# Fitting an antibody to a plant ClpS domain

How can an antibody grip a surface where acidic and basic side chains sit beside exposed tyrosines and aliphatic groups? It must cover the nonpolar patches while offering partners to the charges it takes out of water. The target here is an adaptor protein ClpS core domain-containing protein from Mesangiospermae. All structures and binding outcomes below are computed predictions, not laboratory measurements.

Target sequence: MAMPIAGLGKGGGVLDKPVIEKTTPGRESEFDLRKSRKLSPPFRVMLHNDNYNKREYVVQVLMKVIPGMTLDNAVNIMQEAHYNGLSMVIVCGQSDAEEHCTQLRGNGLLSTIEPASGGC

Starting antibody Fv: VH: EVQLQQSGAELVKPGASVKLSCTASGFTFKYPEIHWVKQRPEQGLEWIGRIDPEFGSTKYDPKFQGKATITADTSSNSAYLQLSSLTSEDTAVYYCSRVEAAPRLYYWGQGTLVTVSA VL: DIQMTQSPSSLSASLGGKVTITCKASQDILSFLAWYQHKPGKGPRLLIHYDGRLQPGIPSRFSGSGSGRDYSFSISNLEPEDIATYYCLQFKTLLTFGGGTKLEIK

Numbering is sequential along each chain. Antibody residues are marked VH or VL, and unmarked residues belong to the target. Each mutant is made from and compared with the running best, initially the starting Fv. Substitutions carry forward only where stated.

## The VH loops and the VL flank

Q: What does VH Pro32Trp + VH Glu33Arg do in CDR-H1?

A: The mutant is predicted to bind more weakly. Originally, VH Pro32 rests against Arg105, while VH Glu33 grazes Thr102 and Gly106. The mutant has no reliable pose, so crowding or repulsion near Arg105 is only a possible cause.

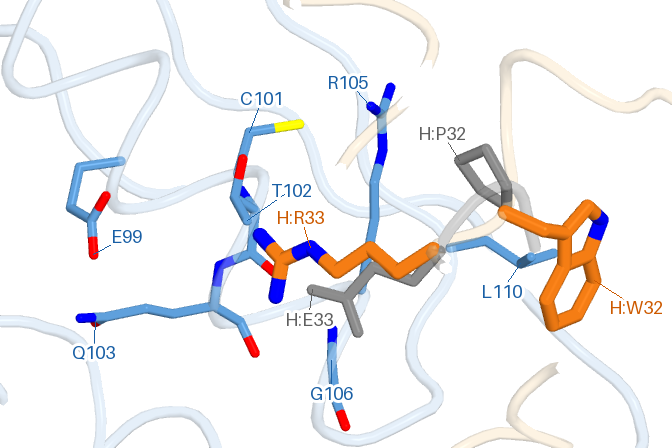
VH Pro32Trp + VH Glu33Arg overlaid on the earlier pose near Thr102, Arg105 and Gly106, with old side chains gray, new ones orange and target residues blue. These views use one predicted model apiece and draw its polar contacts as dashes; the discussion ignores those that don't recur across predictions.

Q: How does VH Phe55Asn + VL Phe32Trp fare?

A: It is expected to be a weaker binder. VH Phe55 covers Glu98, Cys101, Arg105 and Ile113, and VL Phe32 lies against Tyr57 and Lys64. Asparagine offers less nonpolar surface and tryptophan needs more room, but their placement is uncertain.

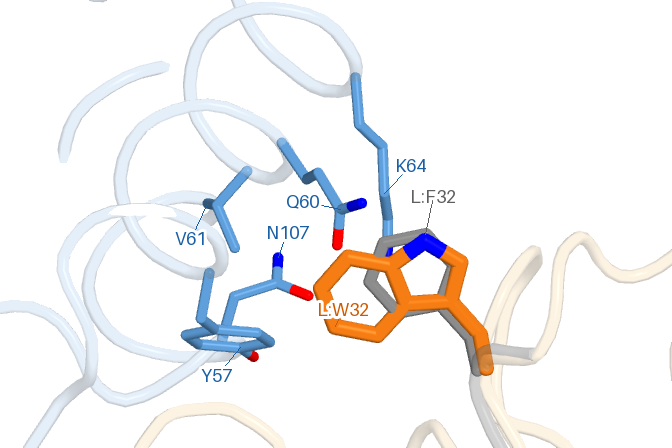
VL Phe32Trp overlaid on the earlier pose near Tyr57 and Lys64.

Q: What follows from VH Arg50Leu + VH Ala102Tyr?

A: The pair is predicted to be deleterious. VH Arg50 only brushes Thr102, as VH Ala102 does Asn53 and Gly108. With no dependable model of the new complex, these light contacts leave the result unexplained.

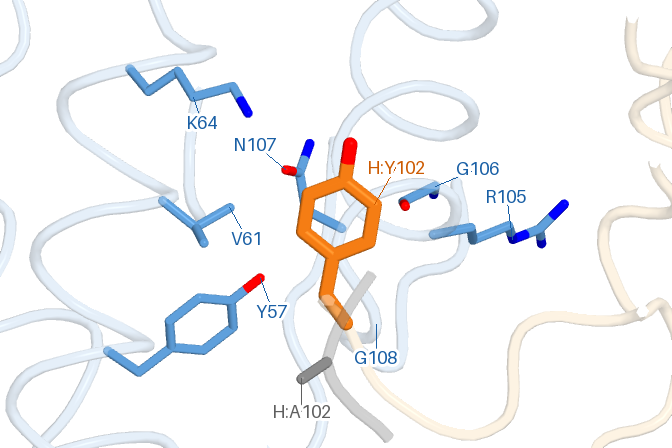
VH Ala102Tyr overlaid on the earlier pose near Tyr57, Asn107 and Gly108.

Q: And VH Tyr31Phe + VL Ser31Glu + VL Phe91Tyr?

A: This mutant is predicted to bind more weakly. Beforehand, VH Tyr31 meets Gly108 and Leu110, the VL Phe91 backbone hydrogen-bonds to Lys64, and VL Ser31 has no steady partner. The new contacts are unresolved, and no single substitution can be blamed.

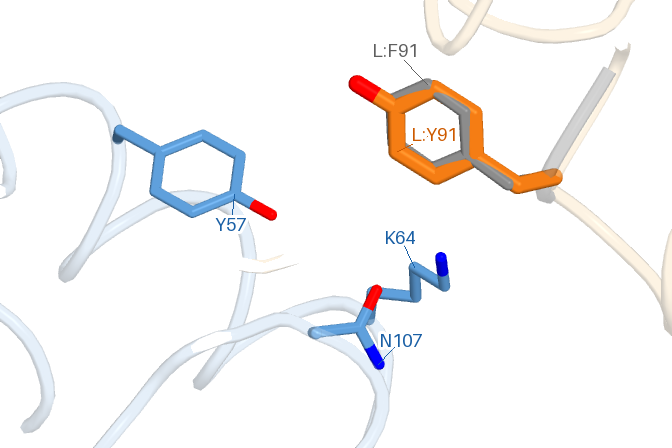
VL Phe91Tyr overlaid on the earlier pose near Tyr57, Lys64 and Asn107.

Q: What happens with VH Asp52Ile + VL Asp51Tyr?

A: A weaker binder is expected. VH Asp52 hydrogen-bonds to Thr102 and forms a salt bridge with Arg105, while VL Asp51 pairs with Lys54. No clear pose emerges, but losing these complementary charges is a plausible cost.

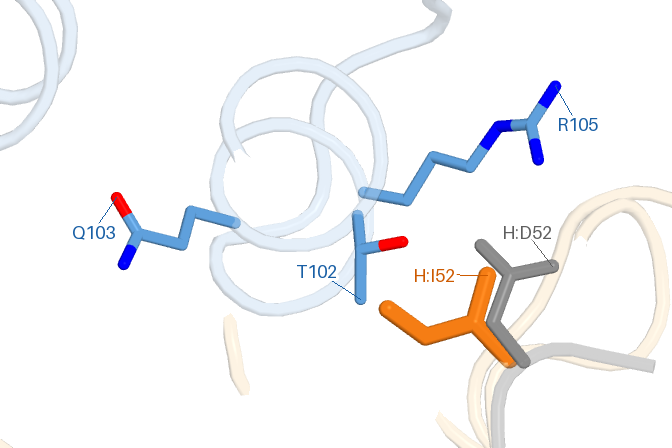
VH Asp52Ile overlaid on the earlier pose near Thr102 and Arg105.

Q: How does VH Lys59Arg + VH Ala102Tyr compare?

A: It is predicted to be deleterious. VH Lys59 originally skims Glu99, and the mutant cannot be placed reliably. Both mutants containing VH Ala102Tyr fall behind, suggesting limited room near Asn53 and Gly108, though neither isolates it.

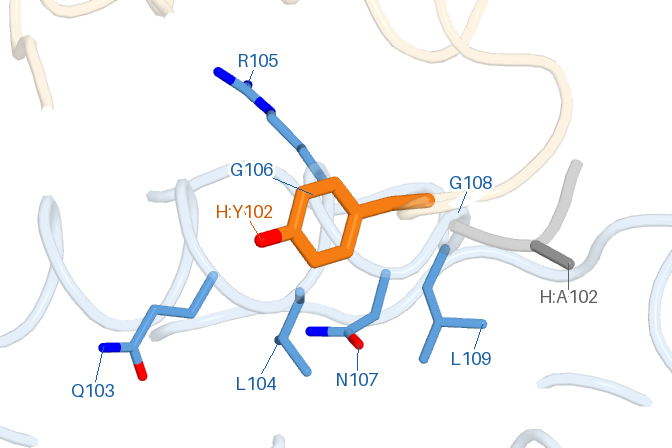
VH Ala102Tyr overlaid on the earlier pose near Gly106, Asn107 and Gly108.

## Around Thr102, Arg105 and Tyr52

Q: What does VH Glu33Leu + VH Ala101Gly do?

A: It is predicted to bind far more tightly and becomes the running best. VH Leu33 packs against Thr102 and Arg105, where glutamate hardly engaged the target. Leucine may suit the threonine methyl and the arginine's hydrocarbon stem. In CDR-H3, VH Gly101 trades packing against Tyr52 for glancing contact with Tyr52, Asn53 and Gly108, perhaps letting the loop settle. Both substitutions carry forward, their contributions unseparated.

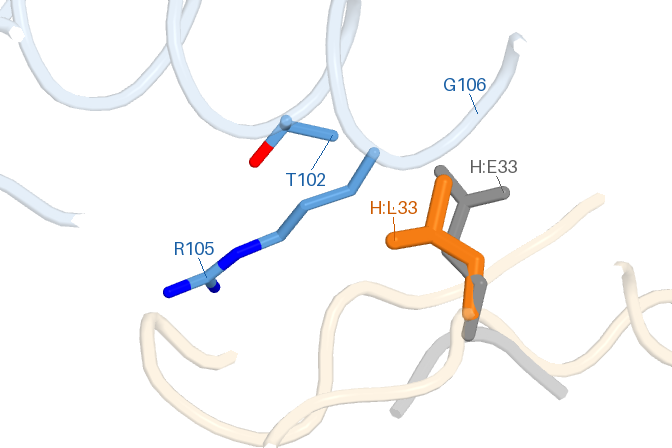
VH Glu33Leu beside Thr102, Arg105 and Gly106.

Q: What about VH Leu33Glu + VH Phe55Ile?

A: A much weaker binder is expected. The leucine against Thr102 and Arg105 disappears, along with the ring over Cys101 and Ile113. Lost packing may be responsible, although the new arrangement is uncertain.

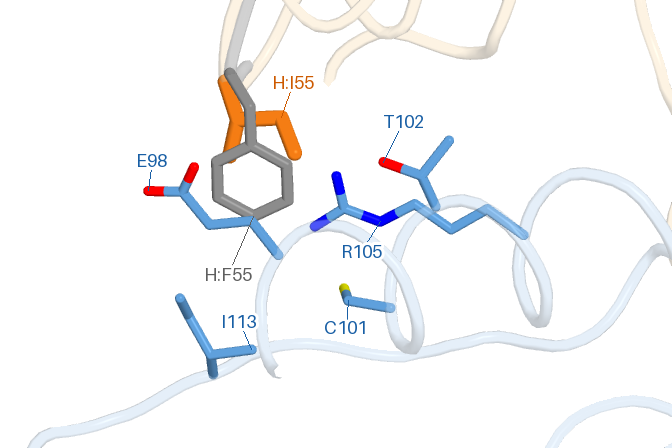
VH Phe55Ile overlaid on the earlier pose near Glu98, Cys101 and Ile113.

Q: How does VH Glu54Arg + VH Gly101Tyr fare?

A: It is predicted to be strongly deleterious. A positive charge replaces the VH Glu54 carboxylate that pairs with Arg105, and a large ring replaces the glycine beside Tyr52. Repulsion and crowding are plausible, but there is no trustworthy pose to check.

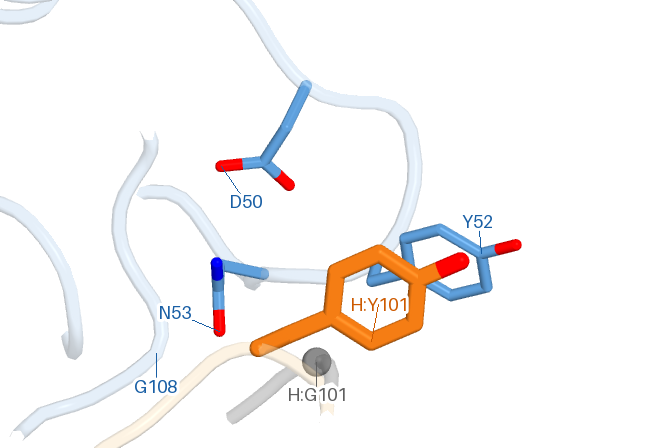
VH Gly101Tyr overlaid on the earlier pose near Tyr52, Asn53 and Gly108.

Q: What comes of VH Tyr31Asp + VH Gly101Ala?

A: The mutant is predicted to bind more weakly. VH Asp31 leans on Arg105, as the tyrosine does in the running best, and VH Ala101 regains packing against Tyr52. These contacts do not explain the decline.

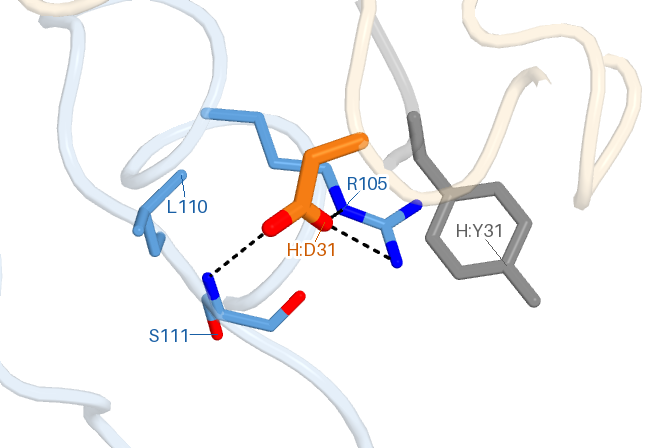
VH Tyr31Asp beside Arg105, Leu110 and Ser111.

Q: And VH Tyr31Phe + VH Leu33Trp?

A: This is expected to be a far weaker binder. VH Trp33 hydrogen-bonds to the Thr102 backbone and presses on Thr102 and Gly106, while VL Phe32 gains contact with Tyr57. However, neither substituted position still packs against Arg105, and VH Arg50 loses a salt bridge to Glu99. Those losses may outweigh the gains.

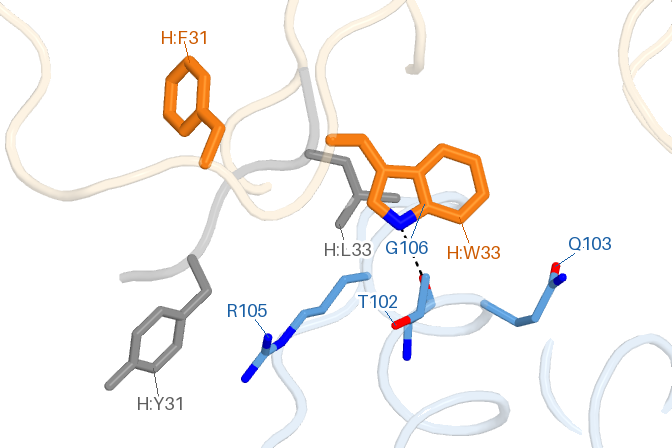
VH Tyr31Phe + VH Leu33Trp near Thr102, Arg105 and Gly106.

## The Tyr57 side and the Glu98 helix

Q: What does VH Arg104Val + VL Tyr50Leu change?

A: The pair is predicted to be neutral, and the running best stands. VH Val104 loses the arginine's hydrogen bond to the Gly106 backbone, while VL Leu50 keeps Tyr57 but releases Gln60. New packing of VH Pro103 against Tyr57 may compensate.

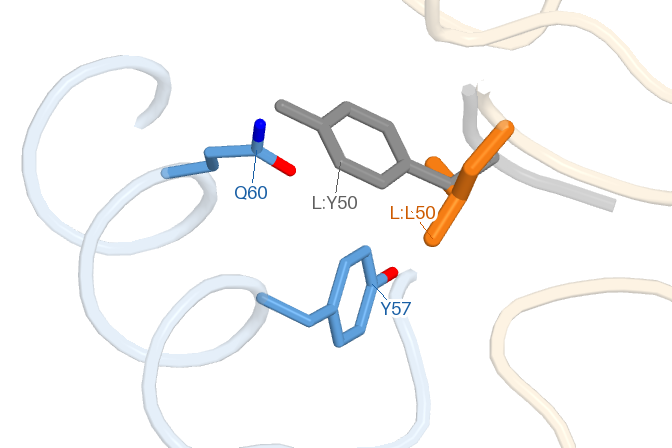
VL Tyr50Leu beside Tyr57 and Gln60.

Q: How does VH Ser57Arg + VL Phe91Glu + VL Lys92Asn compare?

A: It is expected to be a stronger binder, and all three substitutions join the running best. Where serine grazed Thr102, VH Arg57 in CDR-H2 hydrogen-bonds to the Ser95 side chain and backbone and forms salt bridges with Glu98 and Glu99. Its length and charge appear suited to this acidic patch.

In CDR-L3, VL Glu91 keeps a backbone hydrogen bond to Lys64 and VL Asn92 adds another, so arginine cannot take sole credit. Elsewhere, VH Phe29 meets Thr112 and the VH Ala102 backbone bonds to that of Gly108. Against this, VH Leu33 releases Thr102, VH Arg50 loses Glu99, and VH Arg104 nears the like-charged Lys64.

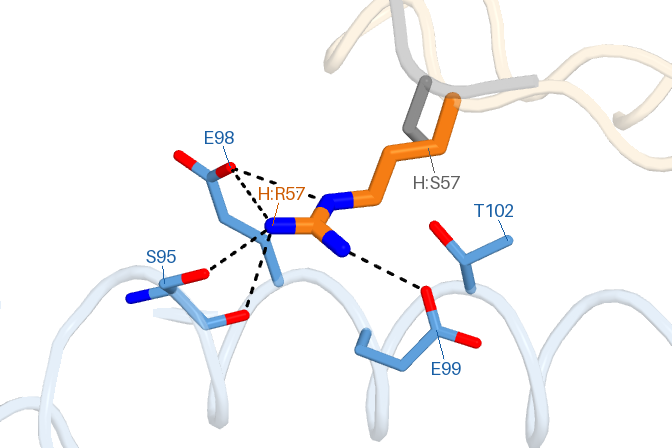
VH Ser57Arg beside Ser95, Glu98 and Glu99.

Q: What follows from VH Arg50Gly + VH Phe55Leu + VH Gly101Pro?

A: The mutant is predicted to bind much more weakly. Of the original residues, only VH Phe55 packs substantially, against Glu98, Cys101 and Ile113. Leucine may cover that patch less well, and glycine or proline may alter loop shape, but the pose is unresolved.

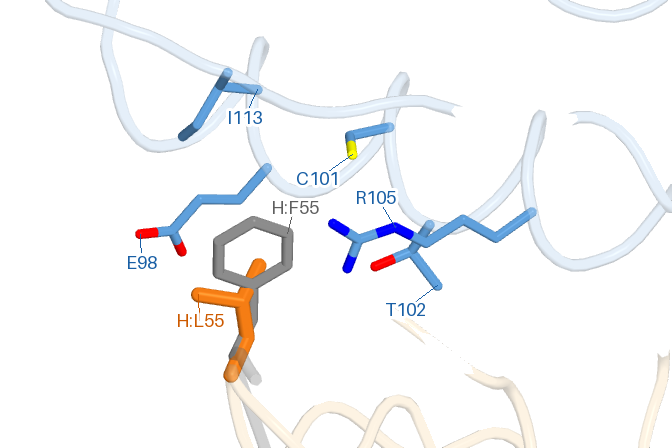
VH Phe55Leu overlaid on the earlier pose near Glu98, Cys101 and Ile113.

## Partners for Lys54 and Arg105

Q: What happens with VH Pro32Tyr + VL Arg53Asn?

A: The pair is predicted to be beneficial and enters the running best. VL Arg53 paired with Glu56 but lay against the positive Lys54. Neutral VL Asn53 hydrogen-bonds to that lysine instead, possibly easing repulsion.

VH Tyr32 only brushes Leu110, yet it may help rearrange the loops. VH Leu33 regains Thr102, VH Glu100 meets Tyr52, and the VH Ala102 backbone bonds to Asn53, while VH Phe29 leaves Arg105, Leu110 and Thr112.

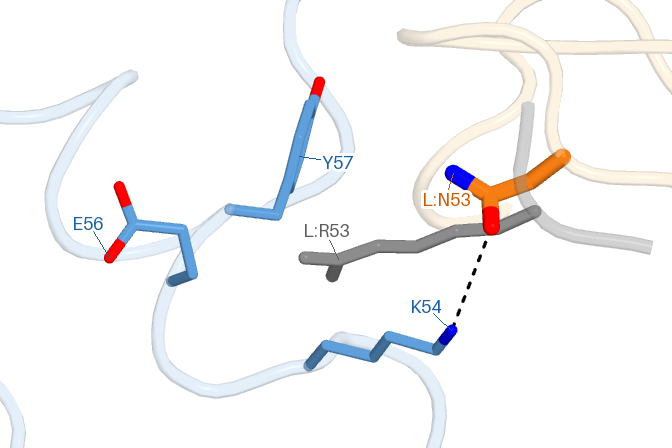
VL Arg53Asn beside Lys54, Glu56 and Tyr57.

Q: How does VH Asp52Ser + VL Phe32Ser fare?

A: It is predicted to bind more weakly. VH Ser52 preserves the Thr102 hydrogen bond but not the Arg105 salt bridge. VL Ser32 loses the ring's packing against Tyr57, Val61 and Lys64, and VL Asn53 releases Lys54. New contact between VH Tyr31 and Arg105 apparently cannot compensate.

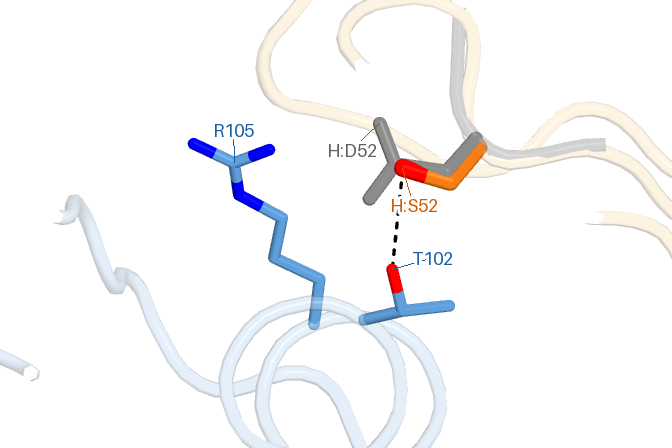
VH Asp52Ser beside Thr102 and Arg105.

## The whole interface

The overall best design carries VH Pro32Tyr + VH Glu33Leu + VH Ser57Arg + VH Ala101Gly + VL Arg53Asn + VL Phe91Glu + VL Lys92Asn. Its interface is confidently modelled, and it is predicted to bind far more tightly than the starting Fv.

Final sequence: VH: EVQLQQSGAELVKPGASVKLSCTASGFTFKYYLIHWVKQRPEQGLEWIGRIDPEFGRTKYDPKFQGKATITADTSSNSAYLQLSSLTSEDTAVYYCSRVEGAPRLYYWGQGTLVTVSA VL: DIQMTQSPSSLSASLGGKVTITCKASQDILSFLAWYQHKPGKGPRLLIHYDGNLQPGIPSRFSGSGSGRDYSFSISNLEPEDIATYYCLQENTLLTFGGGTKLEIK

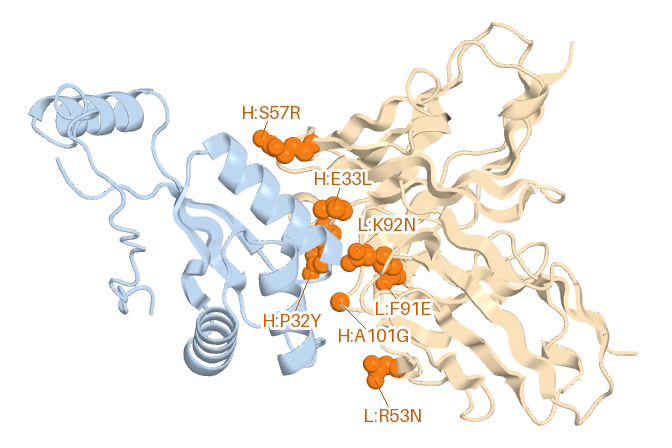
The final complex, with the target pale blue, the antibody pale orange and side chains that differ from the start as orange spheres.

Because substitutions always come in groups here, preferences at single positions are inferences. Along the Glu98 helix, the predictions favor leucine at VH 33 against Thr102 and Arg105, carboxylates at VH 52 and VH 54 for Arg105, phenylalanine at VH 55 over Cys101 and Ile113, and arginine at VH 57 for Glu98 and Glu99.

On the Tyr57 side, they favor phenylalanine at VL 32, neutral asparagine at VL 53 beside Lys54, and backbone hydrogen bonds from VL 91 and VL 92 to Lys64. In CDR-H3, they favor glycine at VH 101 and alanine at VH 102.

They argue against removing the acidic partners of Arg105, replacing the VH Phe55 ring, putting charge or tryptophan at VH 33, and adding bulk at VH 101 or VH 102.